Researcher: The target is a helix-turn-helix domain-containing protein: MAKRVNNEPLRAMAERMFVEEGMTAKAIAATIDVTEQTIGRWRKGIQGDISWDEKRKQYLTAPNNIKKVLMTELGDLAEGKDSRIDVKAIAAVTKAIELLSDKVSAQIAMAVFKEFDSWMAVQDPEAAVSFLEWHKMFLLYKAQQEQ

The starting design is an antibody Fv, numbered sequentially along each chain: VH: EVQLVESGGGLVQPGGSLRLSCAASGFNFADYDMNWVRQAPGKGLEWVGEIGDEWNRGTTHYAESVKGRFTISRDDSKNSLYLQMNSLKTEDTAVYYCARDSDDYDNKEIFDGGFDPWGQGTTVTVSS VL: DIVMTQTPLSLSVTPGQPASISCKSSQSLLDIDGYNLLNWVLQKPGQSPQRLIYEASNRASGVPDRFSGSGSGTDFTLKISRVEAEDVGVYYCMQLYSDPTFGQGTKLEIK

How does it sit?

Modeller: Heavy CDR-H2 meets target A25, R43 and R56, while CDR-H3 covers the helix around target G40 and K44. Light CDR-L1 reaches target N7, T38, R41 and W42. All structures and outcomes here are computed, so experiments could disagree.

Researcher: Does heavy N107Y with light Y35R improve binding?

Modeller: No, predicted binding is worse. Heavy N107 in CDR-H3 grazes target K44, and light Y35 in CDR-L1 rests against target R41. An arginine there might repel R41, but the variant cannot be placed reliably, and either edit could be responsible. The starting design remains the reference.

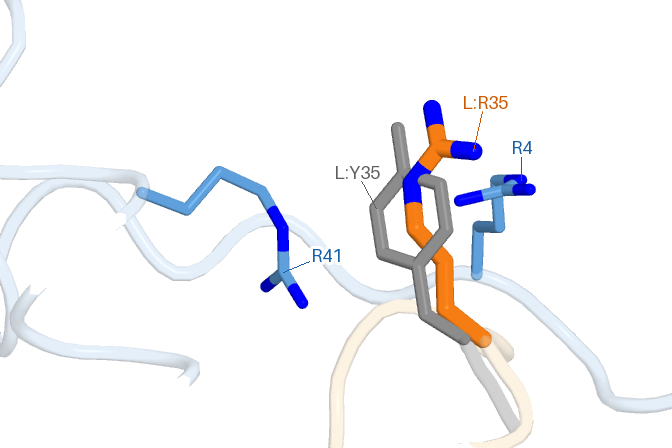
Light Y35R overlaid on the reference pose, with the old side chain gray, the new one orange, and target R4 and R41 blue. Throughout, dashed lines are the polar contacts of just the one model drawn; the discussion ignores those that don't recur across predictions.

Researcher: Assess whether heavy W55E with light Y35Q damages binding.

Modeller: It doesn't; modelled binding is stable. In CDR-H2, heavy W55 lies against target D53 and R56. Glutamate instead forms salt bridges with target R43 and R56 and hydrogen-bonds to the target A25 backbone. Light Q35 still touches target R41. New charge pairs may offset the lost aromatic packing. Neither edit is kept.

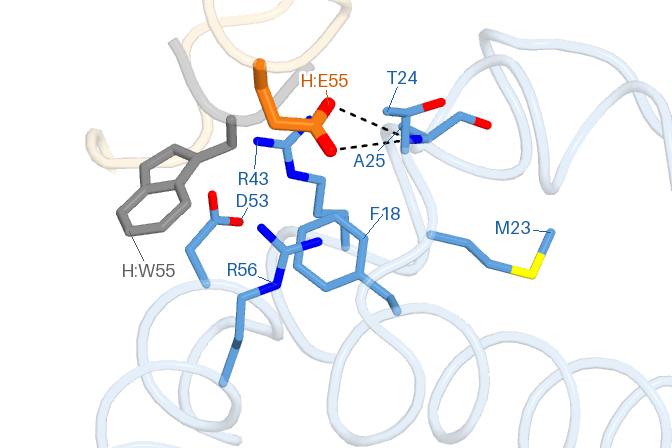
Heavy W55E among target F18, T24, A25, R43, D53 and R56.

Researcher: Would heavy K108Y with heavy F111Y hurt how the binder sticks?

Modeller: Yes, it's predicted to hurt, so the reference stays. In CDR-H3, heavy K108 contacts target I50, and heavy F111 contacts target Q37 and K44. Without a trustworthy pose for the variant, the contacts don't explain the loss.

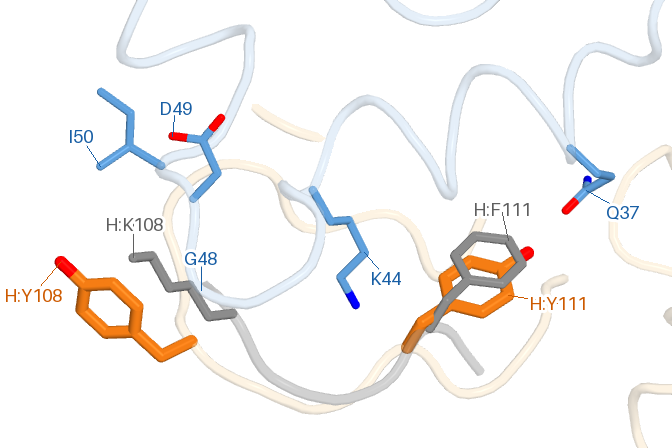
Heavy K108Y and F111Y overlaid on the reference pose, near target Q37, K44 and I50.

Researcher: Does the light D33E variant lose or gain affinity?

Modeller: Neither, by prediction. In CDR-L1, aspartate hydrogen-bonds to target N7 and W42 and pairs with target R41. The longer glutamate keeps the N7 bond and still leans on W42, but loses the other polar links. Light E55 picks up R41, perhaps compensating. The reference is unchanged.

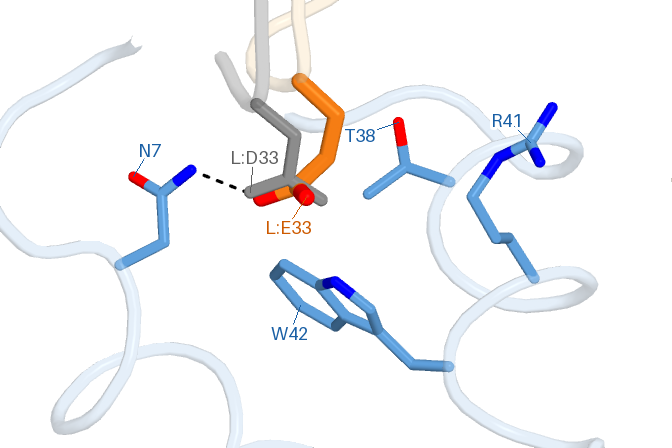
Light D33E beside target N7, T38, R41 and W42.

Researcher: Does heavy D53L with heavy R57Y bind more tightly or more loosely?

Modeller: More loosely, as modelled, and the pair is dropped. In CDR-H2, heavy D53 forms a salt bridge with target R43, while heavy R57 just brushes target G22. Leucine cannot supply that charge, a plausible cause, though the variant's placement is uncertain.

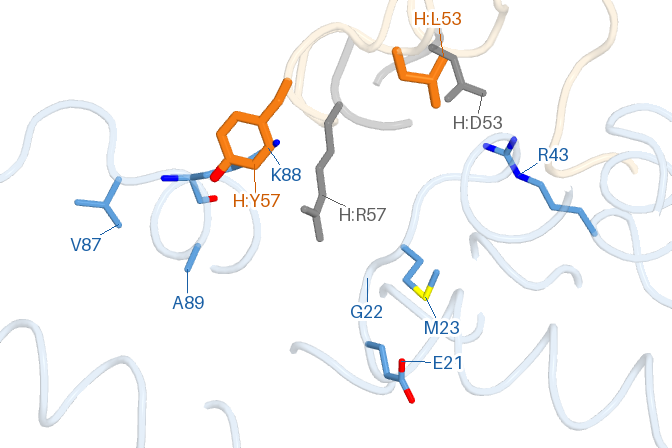
Heavy D53L and R57Y overlaid on the reference pose, near target E21, G22, M23 and R43.

Researcher: Does heavy I110P improve binding?

Modeller: Yes, predicted binding improves, and this becomes the reference. Proline gives up a backbone hydrogen bond to target K44 and hardly contacts it. However, heavy F111 gains packing against target G40, and light E55 pairs with target R41. Proline's restricted backbone may hold CDR-H3 in a shape that seats its neighbour better.

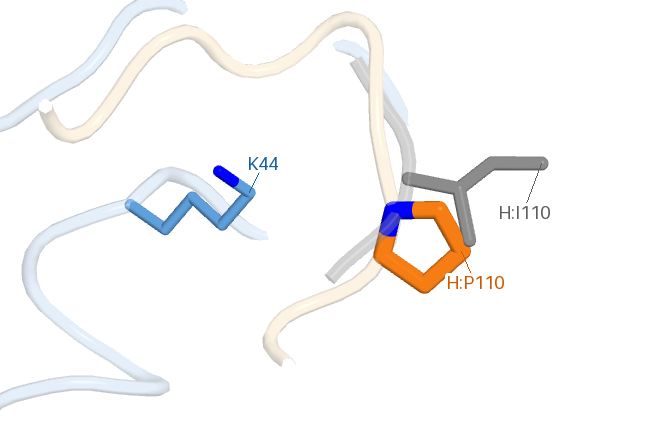
Heavy I110P beside target K44.

Researcher: Assess whether heavy E50R with heavy N56D damages binding.

Modeller: It doesn't; computed binding holds steady. Heavy E50 in CDR-H2 pairs with target K26 but sits near the like-charged target E36. Arginine pairs with E36 instead, apparently trading one salt bridge for another. Heavy D56 preserves the asparagine's contacts with target T24 and the A25 backbone. Neither edit carries forward.

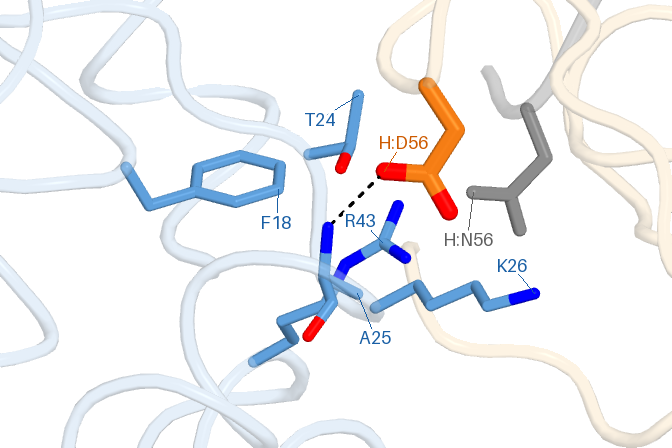
Heavy N56D near target T24, A25 and K26.

Researcher: Would heavy E50D hurt binding?

Modeller: No, no real effect is expected. The shorter acid still reaches target K26 and still lies near target E36, so the balance of attraction and repulsion seems unchanged. The reference keeps glutamate.

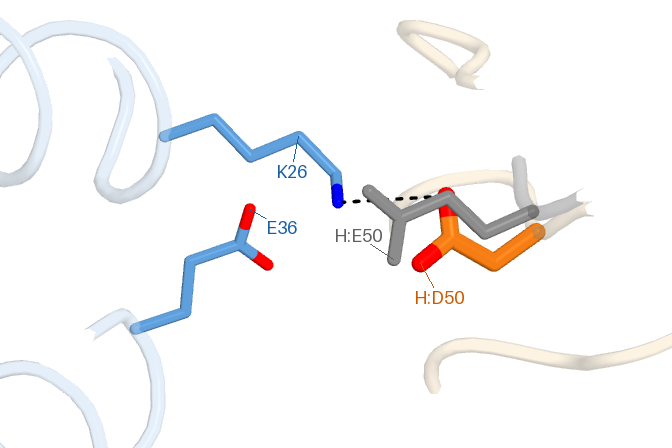
Heavy E50D with target K26 and E36.

Researcher: Does heavy R57Y with heavy F111Y lose or gain affinity?

Modeller: It gains predicted affinity and becomes the reference. Heavy R57 sits near another positive charge, target R84. Tyrosine instead settles against target G22 and T24, hydrogen-bonding to the G22 backbone and target R56. Heavy Y111 keeps the ring's packing against target Q37, G40, R41 and K44 and adds a hydrogen bond to Q37.

Both sites seem to suit a ring with a polar tip, though the credit can't be divided. Each tyrosine's earlier setback may reflect its partner edit or the absence of heavy P110.

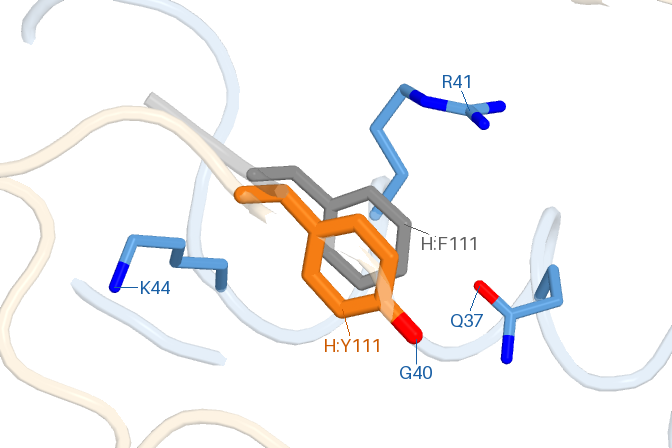
Heavy F111Y with target Q37, G40, R41 and K44.

Researcher: Does heavy D31K with light D33E bind more tightly or more loosely?

Modeller: More tightly, by prediction, so both join the reference. Heavy position 31 in CDR-H1 has no lasting target contact with either side chain. Light E33 again keeps its bond to target N7 and its packing against target W42, losing the other polar links. CDR-H3 also rearranges its bonds: heavy D104 and N107 now hydrogen-bond to target K44, while heavy D106 lets go. Light D33E alone is neutral in the starting design, and the contacts don't clearly explain this gain.

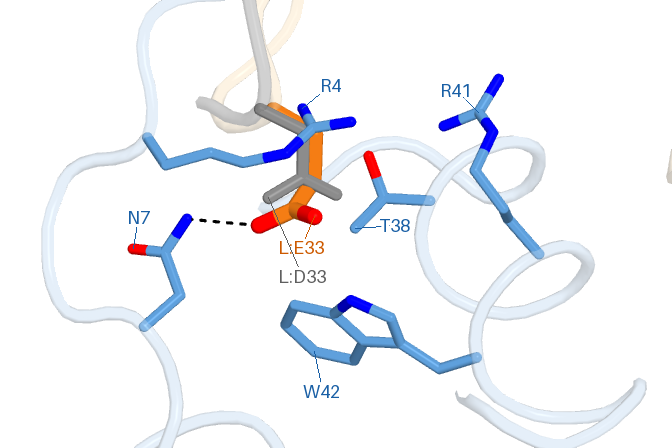
Light D33E near target R4, N7, T38, R41 and W42.

Researcher: Does heavy Y111T with light L37F improve binding?

Modeller: No, predicted binding is far worse, and both are discarded. Threonine hydrogen-bonds to target K44 but gives up the ring's broad packing and its bond to target Q37. In CDR-L1, light F37 still touches Q37 but loses leucine's contact with target T35, and light D31 loses its salt bridge to target R41. Removing the tyrosine ring probably matters, although the bulkier light residue may contribute.

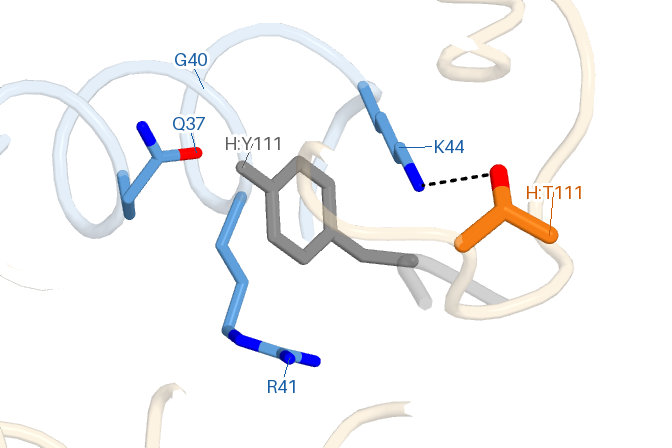
Heavy Y111T with target Q37, G40, R41 and K44.

Researcher: Assess whether light E33H damages binding.

Modeller: It does; modelled binding suffers badly, so glutamate stays. Light E33 bonds to target N7 and rests on target W42, whereas the histidine variant has no dependable pose. Since both acids are tolerated, this site near target R41 may favor negative charge or have little room for a ring.

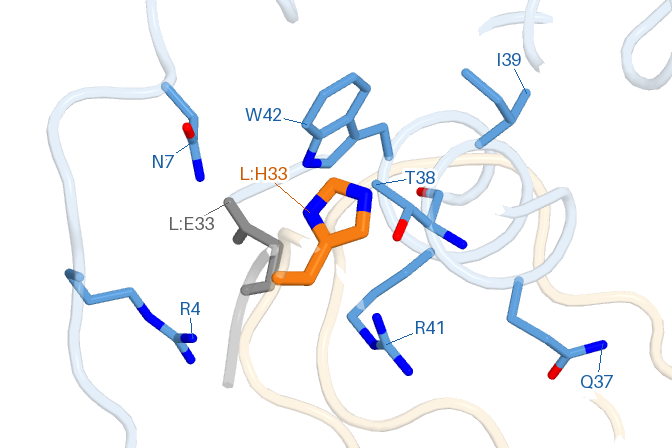
Light E33H overlaid on the reference pose, near target R4, N7, R41 and W42.

Researcher: Would heavy D53R with heavy Y105N hurt binding?

Modeller: Yes, it's predicted to hurt greatly, and neither is kept. Arginine replaces the acid paired with target R43, inviting repulsion. Asparagine removes a CDR-H3 ring lying against target G40, R43 and K44. Either could be costly, but the new contacts are too uncertain to read.

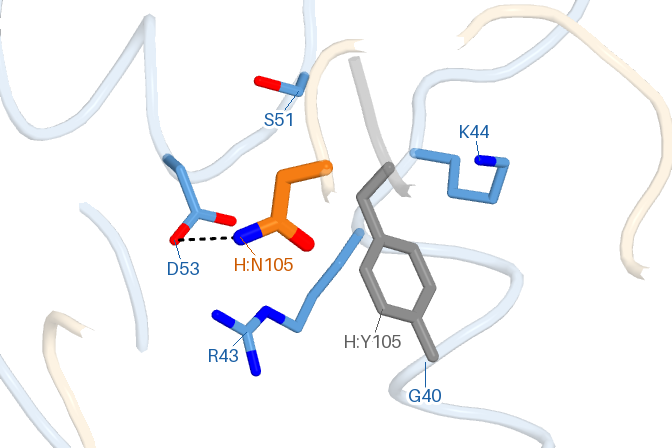
Heavy Y105N near target G40, R43, K44, S51 and D53.

Researcher: Does light L30V lose or gain affinity?

Modeller: Neither gain nor loss is predicted, so the reference stands. Neither side chain at this CDR-L1 position steadily touches the target. Light E33 shifts its hydrogen bond from target N7 to target W42, seemingly an even exchange.

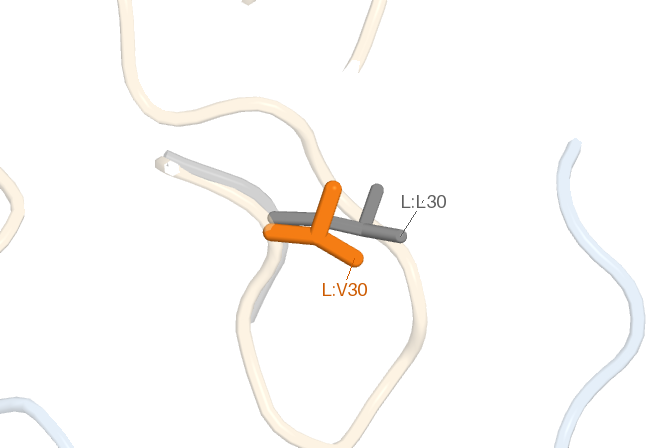
Light L30V, with no target residue close enough to draw.

Researcher: Which design comes out best?

Modeller: The one carrying heavy D31K, R57Y, I110P and F111Y with light D33E. Its predicted binding is far better than the starting design's, with moderate confidence in the interface: VH: EVQLVESGGGLVQPGGSLRLSCAASGFNFAKYDMNWVRQAPGKGLEWVGEIGDEWNYGTTHYAESVKGRFTISRDDSKNSLYLQMNSLKTEDTAVYYCARDSDDYDNKEPYDGGFDPWGQGTTVTVSS VL: DIVMTQTPLSLSVTPGQPASISCKSSQSLLDIEGYNLLNWVLQKPGQSPQRLIYEASNRASGVPDRFSGSGSGTDFTLKISRVEAEDVGVYYCMQLYSDPTFGQGTKLEIK

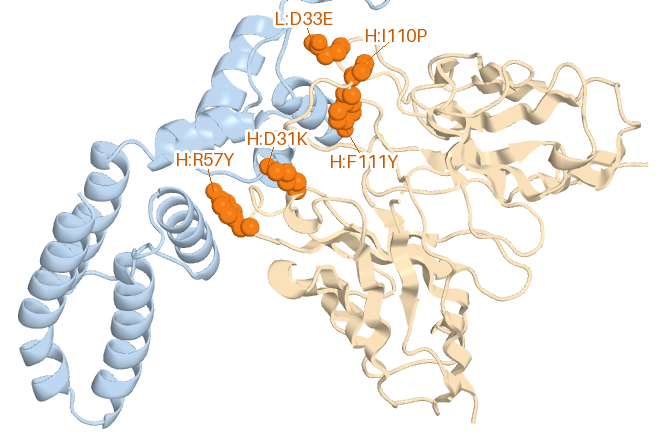
The final complex, with the target pale blue, the binder pale orange and the changed side chains as orange spheres.

Researcher: What does this target want from a binder?

Modeller: The predictions favor acids facing its basic helix: heavy D53 for target R43, heavy D103 for target K44, and light D31 and E55 for target R41. They favor tyrosines against that helix at heavy 105 and 111, proline at heavy 110, tyrosine at heavy 57 near target G22, and an acid at light 33 beside target N7 and W42. Heavy 50 and light 30 tolerate the substitutions tried.

They disfavor histidine at light 33. With less certainty, because the edits come in pairs, they also argue against removing the acid at heavy 53, putting small polar residues at heavy 105 or 111, or placing arginine at light 35.